Designing a nanobody against a Parcubacteria response regulator receiver protein

How does a binder cover a greasy patch without stranding the charges around it? That is the problem at this site on a response regulator receiver protein from the Parcubacteria group, where helices and nearby loops set alanine, leucine, valine, isoleucine and proline among lysines, glutamates and an arginine.

The target sequence is: MRIVIVEDEIALVKVLGEKFKREGFDVSVATNGEDAVRVIRSQEPDLVLLDLILPKKDGFAVLSELAGKKATIPVVVLSNLGQAEDERKAKELGAVDYLVKTQHPINEVVEKVRGHLMSRSK

The starting nanobody (VHH) is: EVQLVESGGGLVQPGGSLTLSCAASGFIFEISVMAWYRQAPGKKRELVAAIYSDGSAYYMDSVKGRFTISRDNAKNSVYLQMNSLRAEDTAVYYCARMEFGGNGEGSWGQGTLVTVSS

Co-folded model of the target and the binder:
Amino acid sequence: MRIVIVEDEIALVKVLGEKFKREGFDVSVATNGEDAVRVIRSQEPDLVLLDLILPKKDGFAVLSELAGKKATIPVVVLSNLGQAEDERKAKELGAVDYLVKTQHPINEVVEKVRGHLMSRSK
Amino acid sequence: EVQLVESGGGLVQPGGSLTLSCAASGFIFEISVMAWYRQAPGKKRELVAAIYSDGSAYYMDSVKGRFTISRDNAKNSVYLQMNSLRAEDTAVYYCARMEFGGNGEGSWGQGTLVTVSS
Repeated sequence: MRIVIVEDEIALVKVLGEKFKREGFDVSVATNGEDAVRVIRSQEPDLVLLDLILPKKDGFAVLSELAGKKATIPVVVLSNLGQAEDERKAKELGAVDYLVKTQHPINEVVEKVRGHLMSRSK
Repeated sequence: EVQLVESGGGLVQPGGSLTLSCAASGFIFEISVMAWYRQAPGKKRELVAAIYSDGSAYYMDSVKGRFTISRDNAKNSVYLQMNSLRAEDTAVYYCARMEFGGNGEGSWGQGTLVTVSS
């Protein structure tokens, strides 16, 4: 299974990406919003982890573009934005989950991603 | 409240060794990914090594084979064994709980200074 991680913090991408690789996933990375849409379309992942705070194109714009007619790929949003309005907006734009980064250790994020992938398909 | 207290830094000669320690509190340590970062003067803070909750480790290429990260869940402590030290390893070293969105300015401890100089 393939995951695209959209996150601009390089250290986190490396550590989280390595954790997913050790769990048996193929991992592709985008570090800004413009590259995110391109990478997702070219890689056709089974799930996207999307940070809302990104250079060049914010994550809401990415999420909105993915939610259109072009994508059915589940998107899990990871964000520092803990307000209920941001979560509602993300879910209205089609996110299957919304995780506040400061509330979720990396291993919990991995388990939540696994859960979404298992519930989608076999 | 999350607290991270680094210690063990000092002045060493090239080729020398140091062990850094980090005492952590205010969160569930045993399920957390812990990391060491460093910041040299005039440079950005960079990841050095990370240790996953199962004890397996990730190292940046520049330190692989020379540094060893370890953890003691009973003591809520993280360690960094630094061997074969080079001048380029001179930096303030910070312990951190790795956050998915990166660490904000208020989440860093004071750090511990390592100076590699003859």

Numbering runs sequentially along each chain and follows no antibody scheme. Every structure and outcome here is a computed prediction, with no experiment to confirm it.

At the start, the binder's CDR2 and neighboring framework lie along the target helix from A11 to R22. CDR1 meets the target's P105 and I106, and CDR3 reaches both stretches. This design is the first running best.

1. What happens with Y58->K, M98->L, F100->Y and G101->S? Predicted binding is weaker. Beforehand, binder Y58 lies against target K14, V15 and E18, while binder M98 and F100 cover mostly nonpolar surface. The variant cannot be placed with confidence, so its contacts are unknown, though a lysine beside target K14 might be repelled. The start remains the running best.

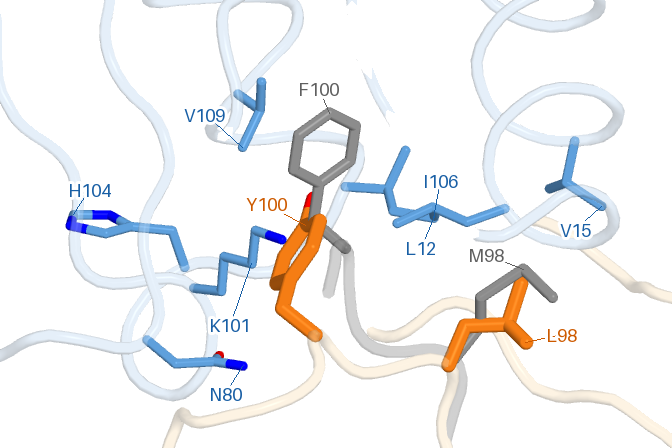
F100->Y and M98->L laid onto the earlier pose, with old side chains gray, new ones orange and target residues, including L12, V15 and I106, blue. Only one of the repeated predictions is pictured each time, with dashes for its possible hydrogen bonds; the text follows the consensus of the predictions, so the two can differ.

2. How do two tryptophans, F100->W and G101->W, fare? The design is less likely to bind, by the model, and is dropped. Binder F100 already sits against target L12, L16, L78 and K101, and the glycine after it only grazes the target. No reliable pose emerges; two large rings may crowd this space.

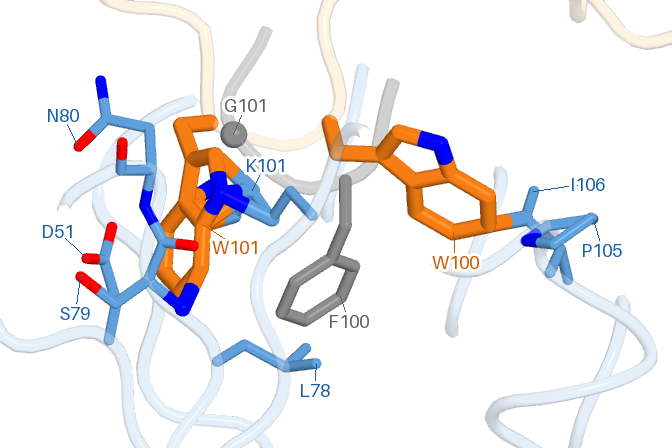
F100->W and G101->W with target L78, N80, K101 and I106.

3. What do Y52->V, M98->Y and E99->S do? They weaken predicted binding and are not kept. Binder Y52 rests on target V15 and K19 and hydrogen-bonds to the V15 backbone, a bond that a valine side chain cannot make. That loss may contribute, but the new pose is uncertain and the swaps cannot be separated.

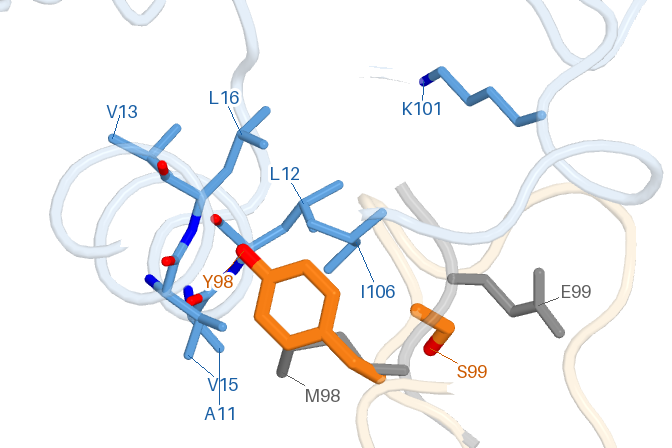
M98->Y and E99->S laid onto the earlier pose, with target A11, L12, V15 and I106.

4. Where do D54->F, E99->V and F100->A lead? To weaker predicted binding, so the start stands. Binder D54 and E99 only brush the target, whereas F100 lies against a cluster of target leucines. Alanine has much less surface to offer there, but without a dependable pose the cause stays open.

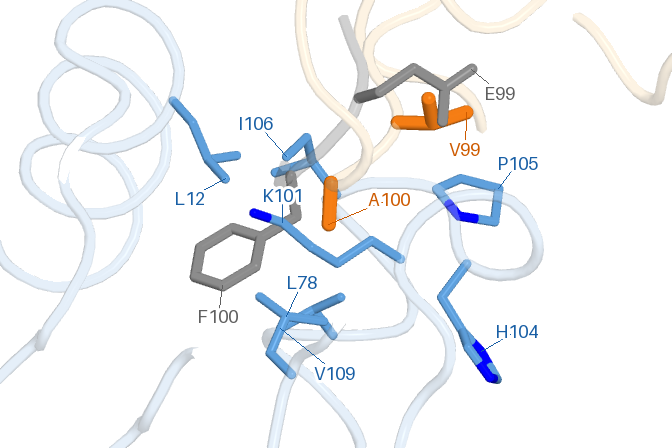
F100->A and E99->V with target L12, L78, P105 and I106.

5. What comes of A50->H, S53->A, Y58->E and G101->Q? The model makes this design less likely to bind, and it is set aside. The small binder A50 sits against target V15, and binder Y58 touches target E18. Histidine might crowd the first spot and glutamate be repelled at the second, though no trustworthy pose confirms either.

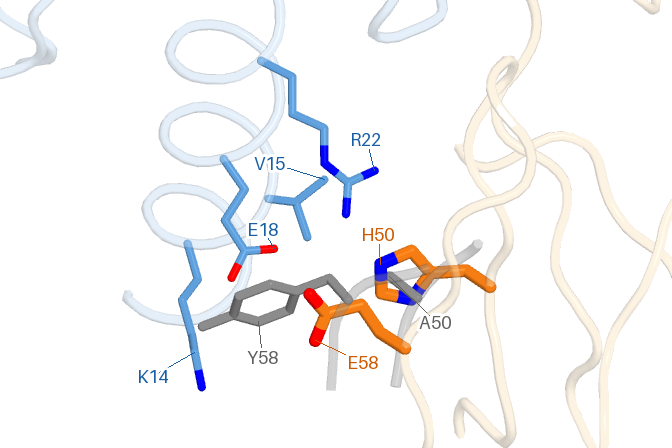
Y58->E and A50->H with target K14, V15, E18 and R22.

6. How about I31->Q, Y58->F, M98->Y and F100->L? Predicted binding comes out weaker, leaving the running best unchanged. Before the swaps, binder I31 rests on target P105, and binder M98 spans target A11, V15 and I106. The variant's placement is unresolved; a polar amide and a rigid ring may suit these nonpolar partners less well.

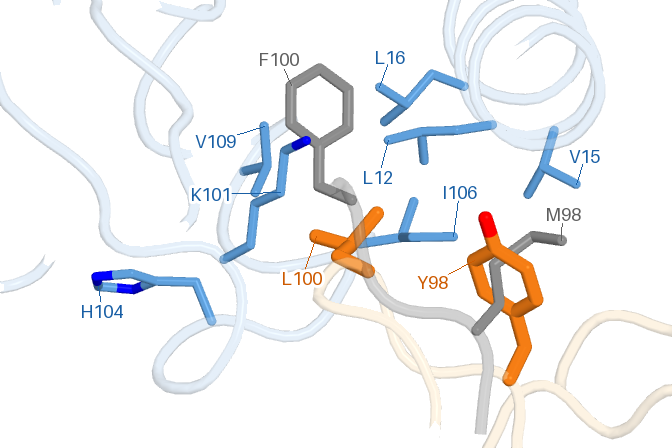
F100->L and M98->Y with target L12, V15, L16 and I106.

7. What is the effect of S32->Y and F100->V? Predicted binding is stronger, and this becomes the running best. Binder S32 has no steady partner, but Y32 lies on target P105, a familiar pairing of aromatic ring and proline. Binder V100 keeps target L78 and K101 while trading L12 and L16 for I106 and V109. Framework Y37 also gains target A11. Either swap could be responsible.

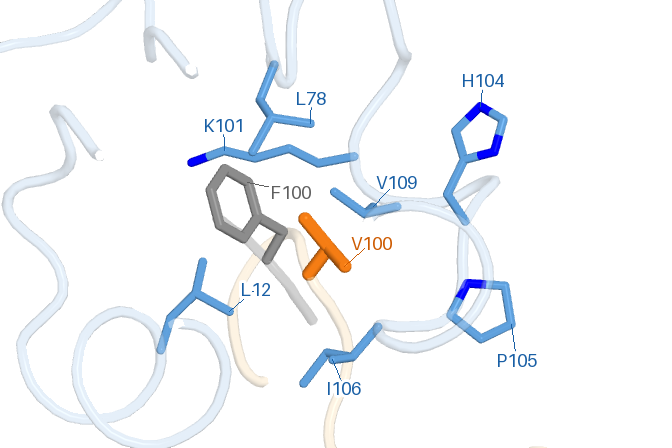
F100->V with target L12, L78, K101, I106 and V109.

8. What follows from Y52->F, Y58->I and G101->E? The design is more likely to bind, by the model, and all three carry forward. Lacking a hydroxyl, binder F52 gives up the bond to target V15 and settles against E18, K19 and R22. Binder I58 touches target V15 as well as K14 and E18. Binder E101 lies against target K101 and T102, where glycine offered little contact. Elsewhere, CDR1 gains contacts with target N107 and K19, while binder S53 and A57 lose hydrogen bonds, so the gain may be the net result of several trades.

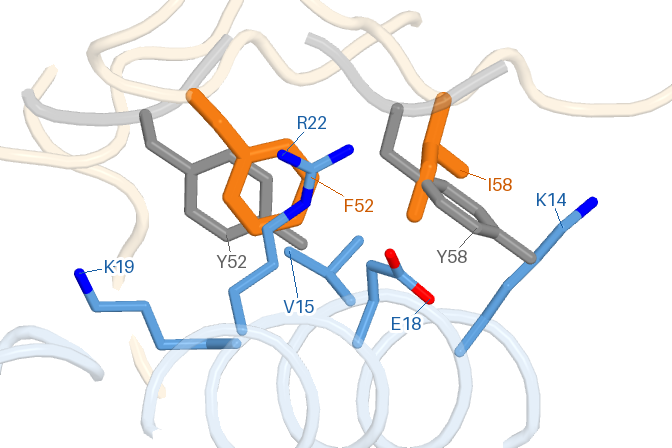
Y52->F and Y58->I with target K14, V15, E18, K19 and R22.

9. How does the model respond to E99->D, V100->Y and E105->H? It predicts weaker binding, so design 8 stays. The pose shifts, and binder Y100 keeps most of the valine's partners. Binder E99 rests on target P105, but the shorter D99 only skims I106, and binder H105 loses the glutamate's backbone hydrogen bond with target T102. These losses may outweigh a new salt bridge from binder D54 to target K19.

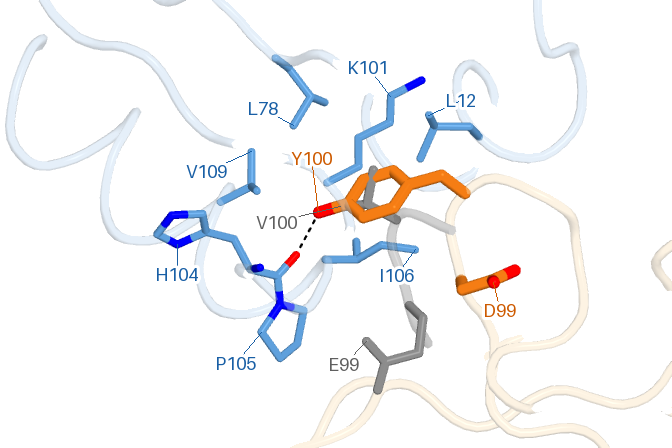
V100->Y and E99->D with target L78, K101, H104, P105 and I106.

10. What about E30->S, F52->Y, I58->Y and V100->D? Predicted binding strengthens, giving a new running best. In a shifted pose, binder Y52 regains its bond to the target V15 backbone, binder Y58 lies on target K14 and E18, and binder D54 forms a salt bridge with target K19. Binder position 30 has no steady contact either way. D100 gives up the valine's nonpolar contacts and its backbone bond with target H104, and only grazes target T102. The CDR2 gains may compensate, but the contacts do not fully explain the result.

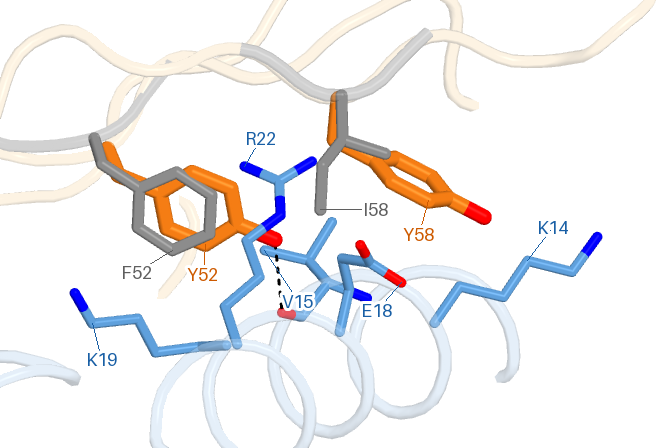
F52->Y and I58->Y, the old binder laid onto the new pose, with target K14, V15, E18 and K19.

11. What do Y58->F and M98->D bring? Far weaker predicted binding, and neither is kept. Binder M98 now nestles among target A11, L12, V15 and I106. The variant has no credible pose, but a carboxylate in that patch would shed water without finding a polar partner. This seems a likelier cause than the lost hydroxyl at binder position 58, although neither swap is tested alone.

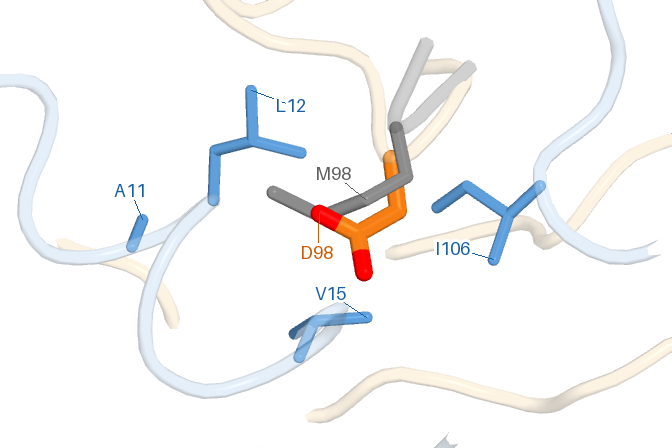
M98->D laid onto the earlier pose, with target A11, L12, V15 and I106.

12. How do S56->T, Y58->I and N103->E compare with the running best? By the model, the design is less likely to bind, and it is dropped. Binder T56 keeps the serine's hydrogen bond to target R22, and binder position 103 stays peripheral. I58 trades target E18 for V15, while binder A50, D54 and A57 lose their links to target V15, K19 and R22, respectively. Y58->I is also part of the gain in design 8, so its value may depend on its neighbors.

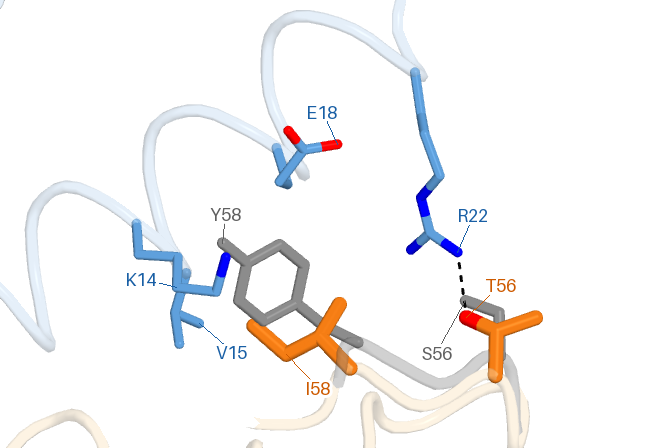
Y58->I and S56->T with target K14, V15, E18 and R22.

13. What results from D54->S and Y58->T? The design is far less likely to bind, by the model, so design 10 holds. Serine cannot keep binder D54's salt bridge with target K19, and threonine has less surface than tyrosine to lay on target K14 and E18. With the new pose undetermined, a loosened hold on the helix is only an inference.

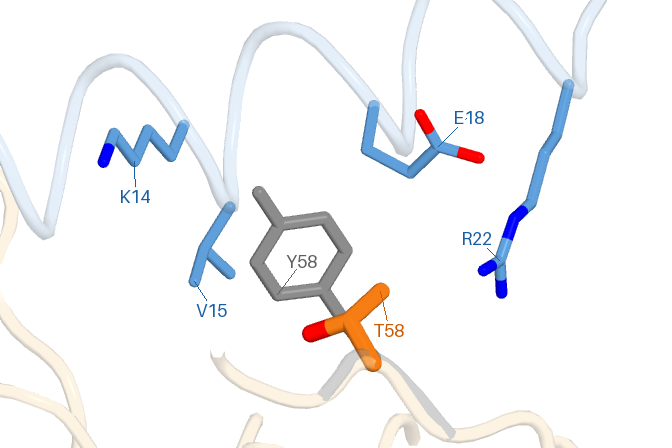
Y58->T laid onto the earlier pose, with target K14, V15, E18 and R22.

14. Where do Y52->W, M98->V and G102->S take the design? Predicted binding is much weaker, and the swaps are discarded. The pose moves: binder W52 reaches target L12, V15, L16 and I106 but loses the tyrosine's hydrogen bond. Binder V98 keeps target A11 and L12 but lets go of V15 and I106, and binder S102 loses the glycine's backbone bond to target N80. The salt bridge to target K19 also goes. The larger ring apparently cannot repay these losses.

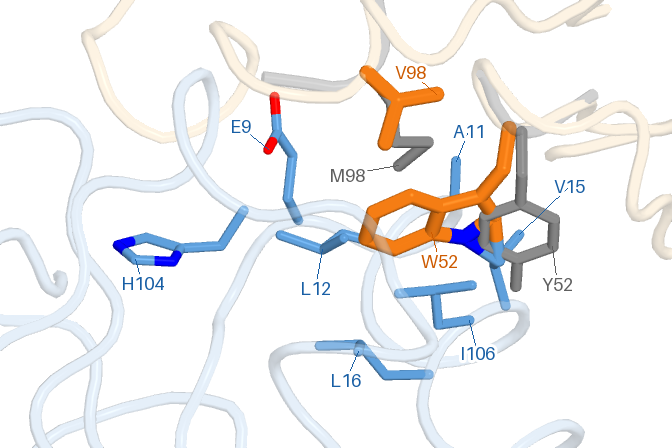
Y52->W and M98->V, the old binder laid onto the new pose, with target A11, L12, V15, L16 and I106.

15. What happens under Y52->L, M98->I, E99->D and N103->L? The model predicts far weaker binding, and the running best is unchanged. Beforehand, binder E99 lies on target P105 and I106 and hydrogen-bonds to the I106 backbone. Aspartate may fall short of that bond, and leucine cannot copy binder Y52's bond to target V15. No reliable pose is available to check this.

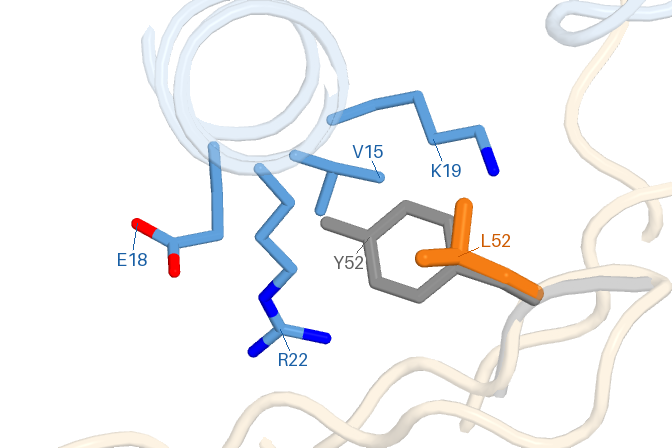
Y52->L laid onto the earlier pose, with target V15, E18, K19 and R22.

16. How do A57->E and E101->Y fare? Predicted binding is about the same, so design 10 stays. Binder position 57 bonds to target R22 through its backbone, which glutamate does as alanine does. Binder E101 presses against the like-charged target E9, whereas Y101 only brushes E9 and L12. Relief from repulsion may be offset by lost contact.

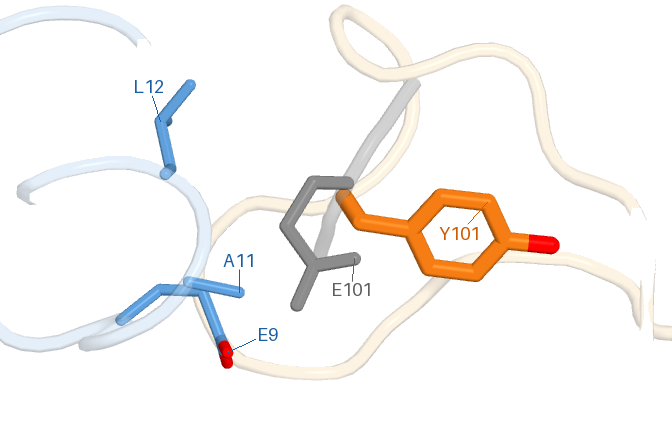
E101->Y with target E9, A11 and L12.

17. What is the effect of I31->W, V33->F and E99->I? The design is much less likely to bind, by the model, and is not kept. Binder I31 and V33 fit against target P105 and I106, where large rings may not find room, and isoleucine lacks the hydrogen-bonding side chain of binder E99. The variant's pose is too uncertain to tell these causes apart.

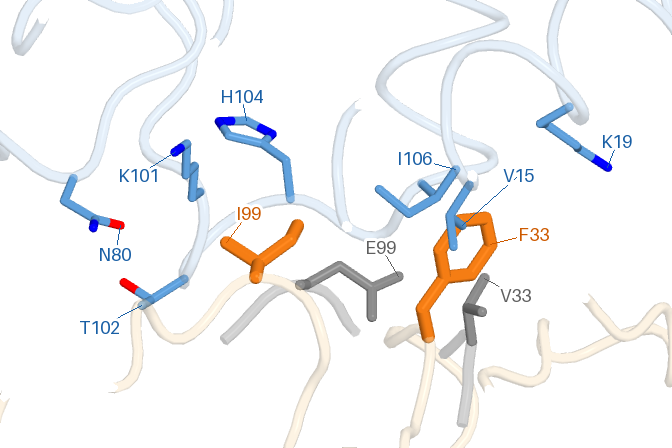
E99->I and V33->F with target V15, K19, H104 and I106.

The best overall is design 10, with far stronger predicted binding than the start and a moderately confident modelled interface. Its net swaps are E30->S, S32->Y, F100->D and G101->E.

Its sequence is: EVQLVESGGGLVQPGGSLTLSCAASGFIFSIYVMAWYRQAPGKKRELVAAIYSDGSAYYMDSVKGRFTISRDNAKNSVYLQMNSLRAEDTAVYYCARMEDEGNGEGSWGQGTLVTVSS

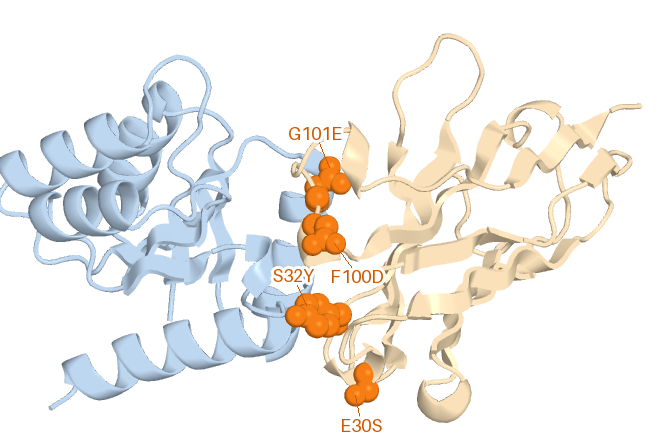
The whole final complex, target pale blue and binder pale orange, with side chains that differ from the start as orange spheres.

What, then, does this target want? The predictions favor a nonpolar center with polar anchors around it, although the swaps all come in groups, so each preference is an inference. At the center, they favor a flexible methionine at binder position 98, against target A11, L12, V15 and I106; every design replacing it fares worse. Binder I31, Y32 and V33 cover target P105 and I106, and framework Y37, L47 and M60 meet target A11 and K14.

Along the helix, the predictions favor a small A50, tyrosine or phenylalanine at binder position 52, and tyrosine, or in one setting isoleucine, at 58. The polar anchors are binder D54 with target K19, binder S56 and the A57 backbone with target R22, binder E99 with the target I106 backbone, and the binder G102 backbone with target N80. Binder position 100 need not be large or greasy, and 101 accepts glutamate or tyrosine. The predictions argue against a charge or ring at binder position 98, replacing E99, aliphatic residues or tryptophan at 52, a charge at 58, and bulky aromatics at 31 and 33 together.